Engineer: How does a helical minibinder fit a surface that mixes aromatic rings, charged side chains and a glycine-rich loop? That is the problem on this PadR family transcriptional regulator from Actinomycetes.

The target sequence: MRAALGILVLRALEAGPSYGYAIISDLAAHGLGTVKGGTLYPLLTRYERAGYVTAEWRAGDGGPGRKYFSLTESGREALERLRGSWRLFASNADDYLTGTAGKDLG

The starting binder: SRKRRRIIRRFRRILRESRGMSLSAAISEAYLRLKDSGADDIVIEAVDAASEKSSFESAEDQLDDLL

Backbone model:
């Protein structure tokens, strides 16, 4: 789970700006587990510092705002690279786990 | 961590002391008092957690879950 969390967070922001609890909810709704705020919020801060996301306070209806995060162009490029690496890893892992590694297609 | 627990407990205390105002106003007050604490990620998490709820009691319970 934690190894993939960074990719999943970027993917959650691909659909548009979002905030921490919405990201947690989105991952849980997709069966990707329960992410603790103590893990997610520092990660979002790291991504902001790295230039992968930007942040903006958006006013709430009659209340405090929330800090919304948006994917930057650099973040989109990182997501595409990581998506490709994940796809290759997942395919290789599946072959290994099912015993299909080294199968000749001839 | 010790800092995380201290900030979340202060947030919760401010909510308890602010029950004379609306929940959203109380959350805003807690944010304003804590935003300069050097723990912005913790305060933002607490704002989100409390904002998921519609009553002081449930918001305070949600903050307790962060401890």
């Amino acid at each position: 789970m934690r190894a993939a969390l960074g990719i999943l967070v970027l993917r959650a922001l691909e659909a548009g700006p979002s905030y921490g609890y919405a990201i947690i909810s989105d991952l849980a709704a997709h069966g990707l587990g329960t992410v603790k705020g103590g893990t997610l919020y520092p990660l979002l801060t790291r991504y902001e510092r790295a230039g992968y996301v930007t942040a903006e306070w958006r006013a709430g209806d009659g209340g405090p705002g929330r800090k919304y995060f948006s994917l930057t162009e650099s973040g989109r490029e990182a997501l595409e690279r990581l998506r490709g690496s994940w796809r290759l890893f997942a395919s290789n892992a599946d072959d290994y786990l099912t015993g299909t590694a080294g199968k000749d297609l001839g | 961590s010790r800092k995380r627990r201290r900030i979340i407990r202060r947030f919760r205390r401010i909510l308890r002391e602010s029950r004379g105002m609306s929940l959203s106003a109380a959350i805003s007050e807690a944010y304003l008092r804590l935003k300069d604490s050097g723990a912005d990620d913790i305060v933002i998490e607490a704002v989100d957690a409390a904002s998921e709820k519609s009553s002081f009691e449930s918001a305070e319970d949600q903050l307790d879950d962060l401890l």

Analyst: It has to cover the rings without stranding the polar groups between them. Every structure here is computed, and every verdict rests on a predicted interface score, with no affinity measured. Each step is compared with the parent, the best design so far.

Engineer: What does D41→N do, in the binder's third helix?

Analyst: Computed binding is about level, so the parent stays. The aspartate lies against target Y41, whereas the similarly sized, neutral asparagine hydrogen bonds to target K67. Elsewhere, binder V47 and D65 gain contacts while I44, E45 and D48 lose some, and these changes may cancel.

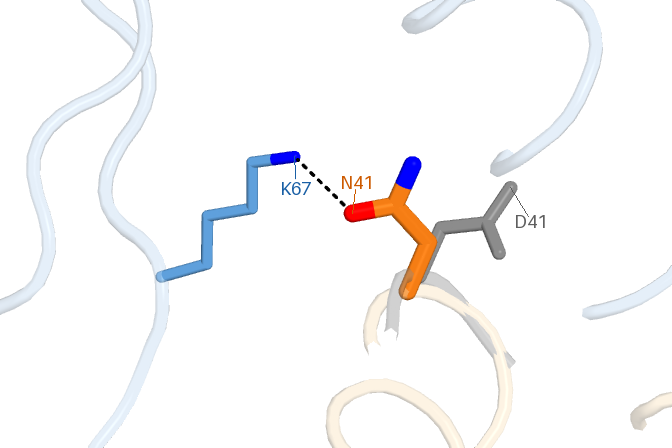
Binder D41→N near target K67, with the old binder laid onto the new pose, the old side chain gray, the new one orange and target residues blue. Dashes in these pictures mark polar contacts in a single prediction; the text goes by what most predictions agree on, which may be fewer bonds.

Engineer: And S51→A, further along that helix?

Analyst: The modelled interface improves, and this becomes the parent. Serine only grazes target P64 and R66. Alanine settles against both and makes a backbone hydrogen bond to R66. A small, helix-friendly side chain with no hydroxyl to satisfy probably allows a closer approach.

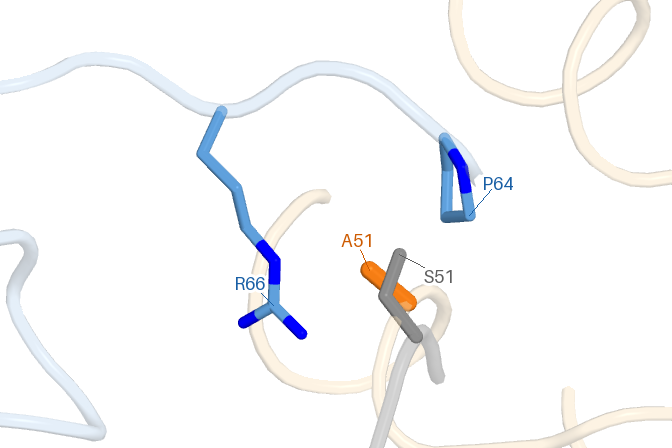
Binder S51→A beside target P64 and R66.

Engineer: How does S24→Y fare, in the binder's second helix?

Analyst: It is inferior by the score. Serine touches target P64 and hydrogen bonds to the backbone of target G63. The variant has no reliable pose, but a tyrosine would plausibly hold its hydroxyl too far out to meet that loop in the same way.

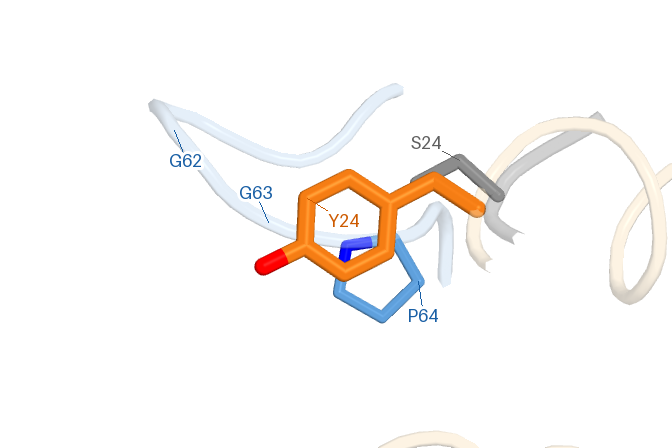
Binder S24→Y with target G62, G63 and P64.

Engineer: What about Y31→G, in the same helix?

Analyst: Computed binding goes down. The tyrosine rests on target W57, and the glycine variant cannot be placed with confidence. Glycine offers nothing to cover the tryptophan and tends to loosen helices, so either effect could contribute.

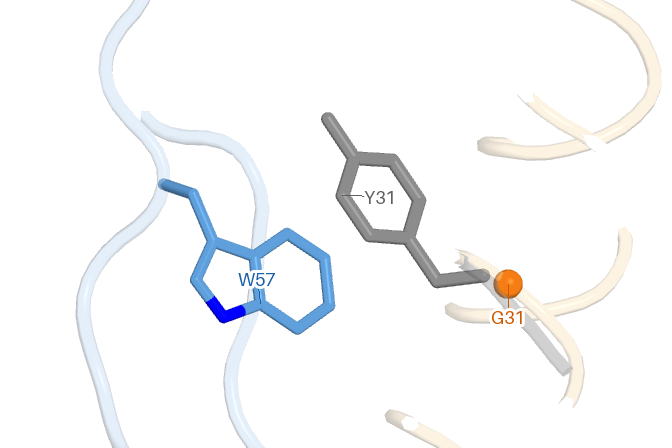
Binder Y31→G and target W57, with the variant laid onto the parent's pose.

Engineer: Suppose the binder takes D41→F and D48→V together in the third helix.

Analyst: The pair is computed to be strongly unfavorable, with no dependable pose. In the parent, D41 leans on target Y41. Binder D48 sits against target Y21 and Y41, hydrogen bonds to Y41 and the backbone of G20 and Y21, and forms a salt bridge with target R66. Valine's side chain can make none of those polar bonds, though this step cannot divide the loss between the swaps.

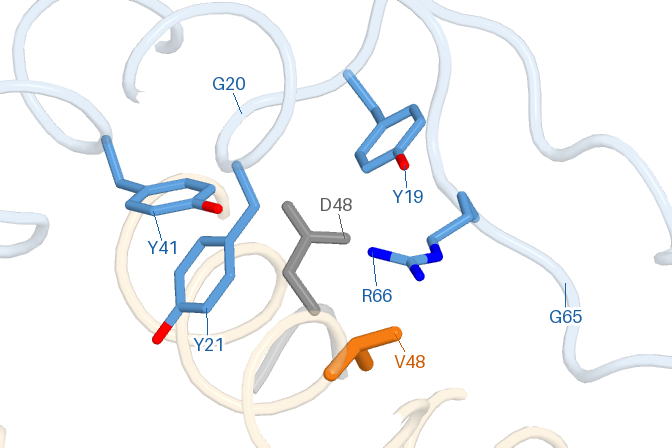
Binder D48→V among target G20, Y21, Y41 and R66, with the variant laid onto the parent's pose.

Engineer: What comes of A51→L with E52→D, also in that helix?

Analyst: The modelled interface deteriorates sharply. Binder A51 fits against target P64 and R66, while E52 lies on target Y21 and pairs with R66. The variant's placement is uncertain. Leucine may crowd the loop, or the shorter acid may reach the arginine poorly, but neither is tested alone.

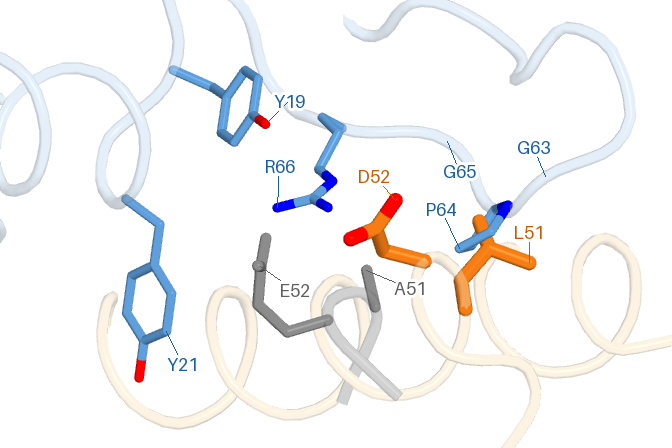
Binder A51→L and E52→D near target Y21, P64 and R66, with the variant laid onto the parent's pose.

Engineer: And the binder swap D48→N by itself?

Analyst: Computed binding goes down steeply, and no trustworthy pose remains. Asparagine keeps the size of aspartate but drops the charge and turns one accepting oxygen into a donor group. I infer that the backbone of target G20 and Y21, together with Y41 and R66, calls for a full carboxylate.

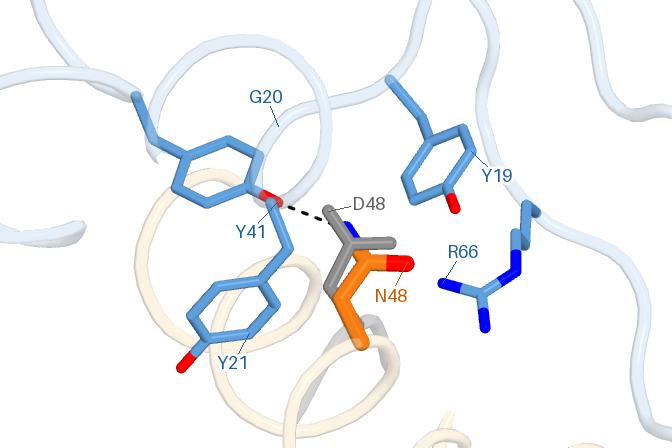
Binder D48→N with target Y19, G20, Y21, Y41 and R66.

Engineer: How about R4→K in the binder's first helix, plus E45→D in its third?

Analyst: That variant is far inferior by the score. Binder R4 only brushes target G38, whereas E45 lies across target G37 and Y41. Both swaps preserve charge, yet the binder can no longer be placed reliably. Shortening the better-engaged E45 is the likelier cause, although the pairing leaves that open.

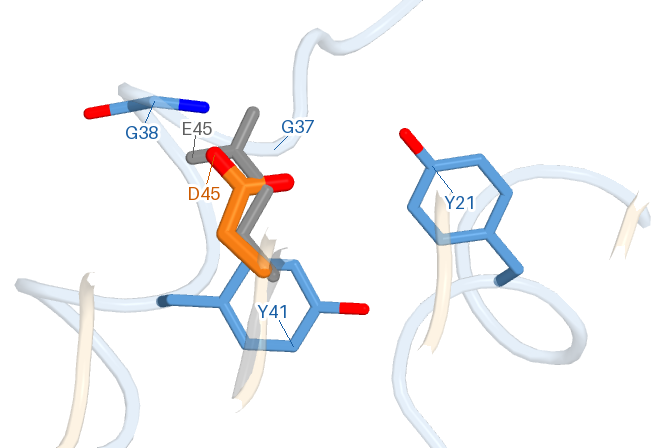
Binder E45→D near target Y21, G37, G38 and Y41.

Engineer: What happens with D41→R on the binder?

Analyst: The swap is computed to be highly unfavorable. Aspartate's contact with target Y41 gives way to an unresolved pose. Since neutral asparagine is tolerated in the starting design, arginine's length or positive charge seems a better explanation than simply losing the acid.

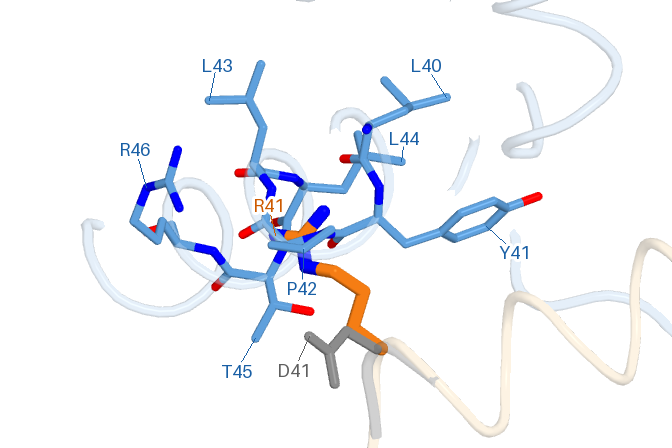
Binder D41→R beside target Y41, P42, T45 and R46, with the variant laid onto the parent's pose.

Engineer: And binder D48→L?

Analyst: The modelled interface deteriorates badly, leaving no credible pose. Leucine could in principle cover target Y21 and Y41, but it cannot replace aspartate's hydrogen bonds or its salt bridge to target R66. Despite the surrounding rings, this pocket appears to select for polar bonding.

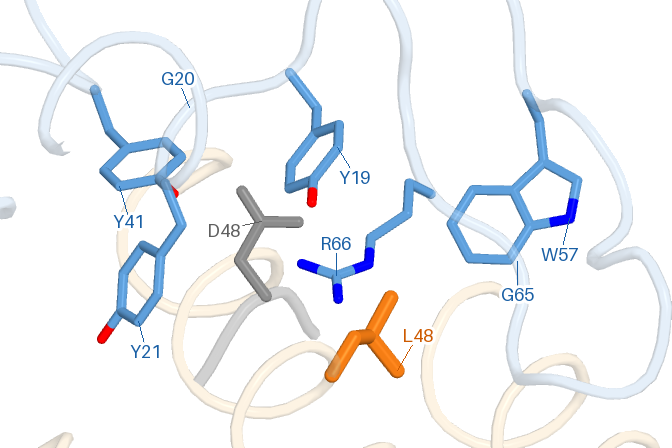
Binder D48→L among target G20, Y21, Y41 and R66, with the variant laid onto the parent's pose.

Engineer: What about S28→R in the binder's second helix, with I44→D in its third?

Analyst: Computed binding goes up, and both swaps join A51 in the parent. Serine hardly reaches target W57, while arginine lies against it. Aspartate keeps isoleucine's contacts with target Y41 and K67 and adds a salt bridge to K67, despite the like charge of target E48 nearby. Binder L23 also gains target P64, S24 bonds to the backbone of target G65, and I27 meets target W57, while A51 loses its contact with P64. The gain belongs to the pair.

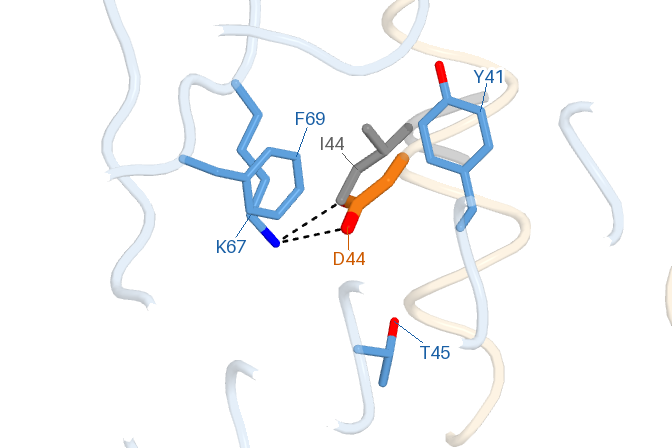
Binder I44→D with target Y41, T45, K67 and F69.

Engineer: How does D41→L do in this parent?

Analyst: By the score, it is much inferior. Binder D41 now touches target Y41 and P42, and the leucine variant has no convincing placement. Those rings might seem to invite a hydrocarbon, so the contacts alone do not explain the loss.

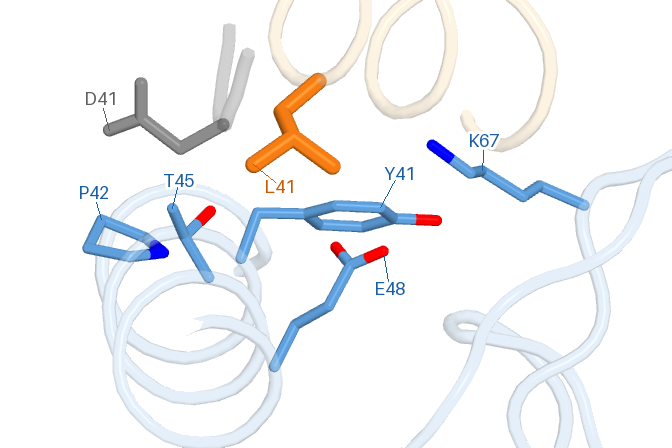
Binder D41→L near target Y41, P42, T45, E48 and K67.

Engineer: And S24→V, back in the binder's second helix?

Analyst: Computed binding goes down a long way. Valine still touches target P64 but lacks serine's hydrogen bond to the backbone of target G65. Binder L23 also leaves P64, and I27 leaves target W57. Taken with the tyrosine result, this suggests that a short hydroxyl side chain holds the helix against the loop.

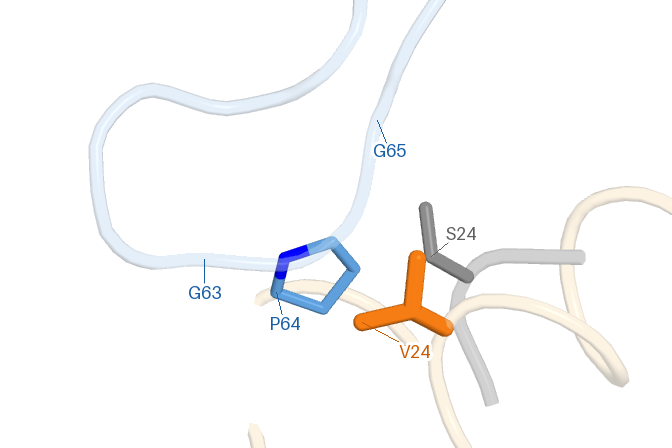
Binder S24→V beside target G63, P64 and G65.

Engineer: What do R28→Y and E52→Q do together on the binder?

Analyst: The score is essentially unchanged, and the parent is kept. Tyrosine covers target W57 as arginine does. Glutamine stays on target Y21 and replaces the salt bridge to target R66 with a hydrogen bond. Each seems to do its predecessor's job, though opposing effects could be hidden in the pair.

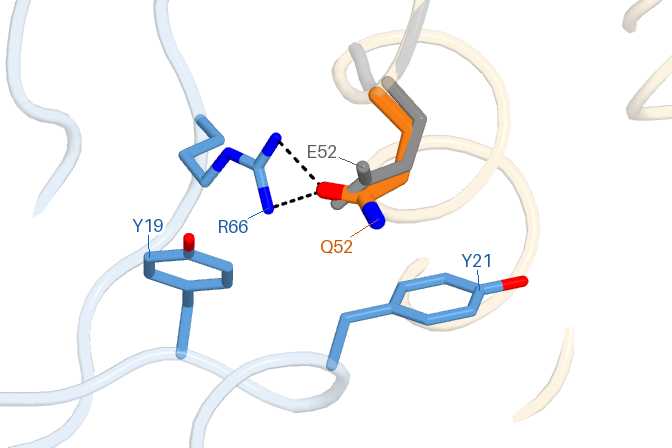
Binder E52→Q with target Y19, Y21 and R66.

Engineer: What is the result of binder D44→Y?

Analyst: The modelled interface deteriorates greatly. Tyrosine retains contact with target Y41 and K67, reaches target F69 and hydrogen bonds to target E48, and binder Y31 gains a bond to K67. However, the salt bridge to K67 is gone, and the added contacts apparently fail to make up for it.

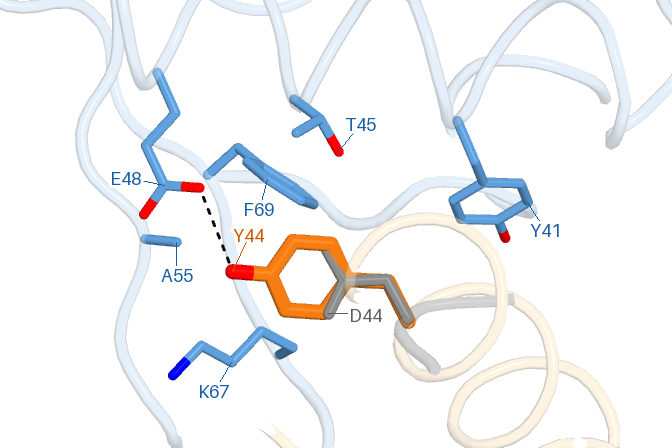
Binder D44→Y among target Y41, E48, K67 and F69.

Engineer: And D44→S at the same position?

Analyst: It is computed to be very unfavorable. Serine keeps target Y41 but loses K67, and binder I27 comes off target W57, although A51 regains target P64. With both a large and a small neutral residue falling short, the charge pairing with K67 looks important in this parent.

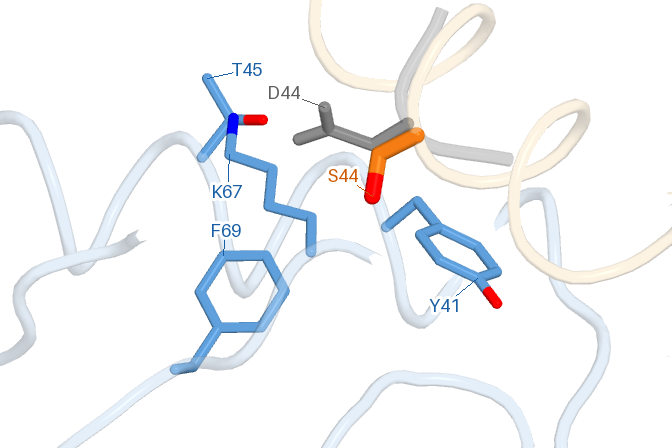
Binder D44→S with target Y41, T45, K67 and F69.

Engineer: How does binder D41→I compare?

Analyst: Computed binding goes down heavily. Where aspartate meets target Y41 and P42, isoleucine gives no pose firm enough to interpret. Alongside leucine, arginine and asparagine, it points to a preference for a compact polar residue here.

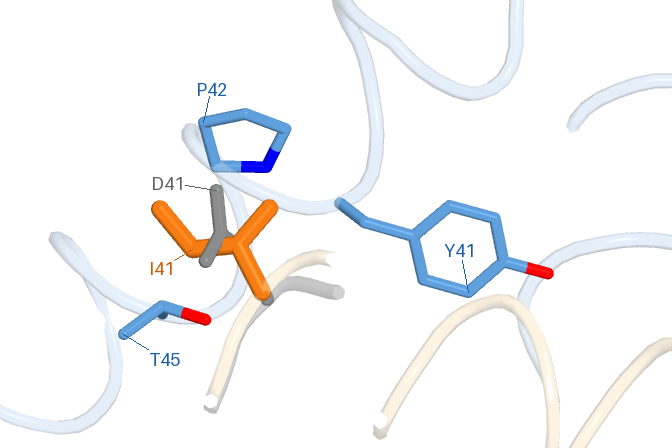
Binder D41→I beside target Y41, P42 and T45.

Engineer: What about V47→S, in the binder's third helix?

Analyst: It is superior by the score and becomes the parent. Valine touches target W57 and R66, while serine keeps only W57 and shows no new hydrogen bond. The contacts do not account for the gain, though a smaller side chain might ease the fit of its neighbours.

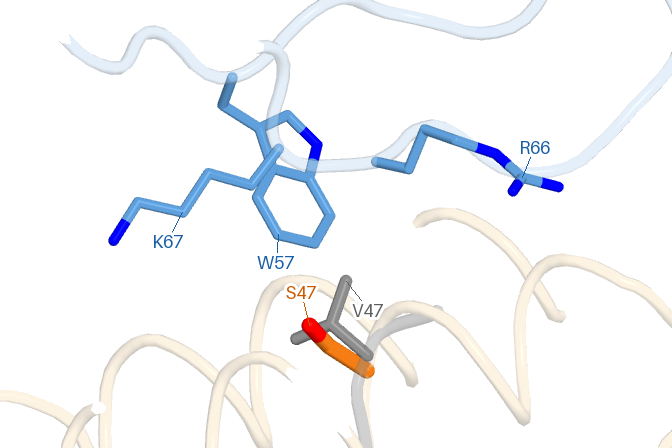
Binder V47→S with target W57, R66 and K67.

Engineer: Which design ranks highest overall?

Analyst: The one carrying S28→R, I44→D, V47→S and S51→A. It is far superior to the start by the score, and its interface is predicted with confidence.

Its sequence: SRKRRRIIRRFRRILRESRGMSLSAAIREAYLRLKDSGADDIVDEASDAAAEKSSFESAEDQLDDLL

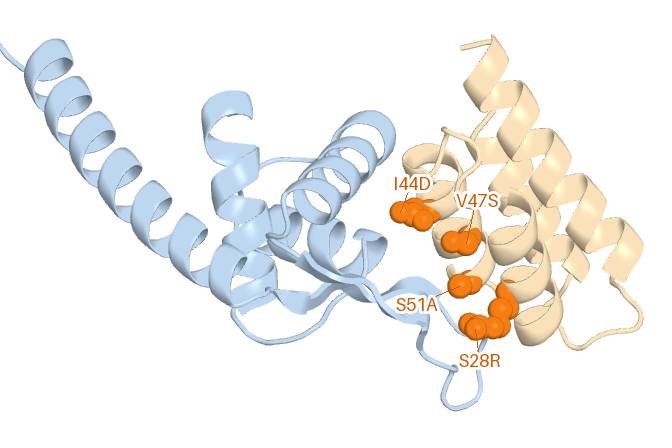
The whole final complex, with the target pale blue, the binder pale orange and the side chains that differ from the start as orange spheres.

Engineer: So what does this target want from a binder?

Analyst: The predictions favor well-placed acids along the binder's third helix. D48 is the clearest case, engaging target R66, Y41 and the backbone of G20 and Y21, while binder D44 pairs with target K67. Around them, the preference is for a compact polar residue at binder position 41, serine at 47 and alanine at 51. Glutamate's reach may matter at 45 and 52, and glutamine may serve at 52, but that evidence comes from paired swaps.

On the second helix, they favor serine at 24 to bond with the target's loop backbone, and cover for target W57 from binder Y31 and probably a large side chain at 28. The binder swaps to avoid are neutral replacements for D48 or D44, hydrophobic residues or arginine at 41, valine or tyrosine at 24, and glycine at 31. Although this surface is rich in rings, trading a well-placed polar group for hydrophobic bulk repeatedly lowers predicted binding.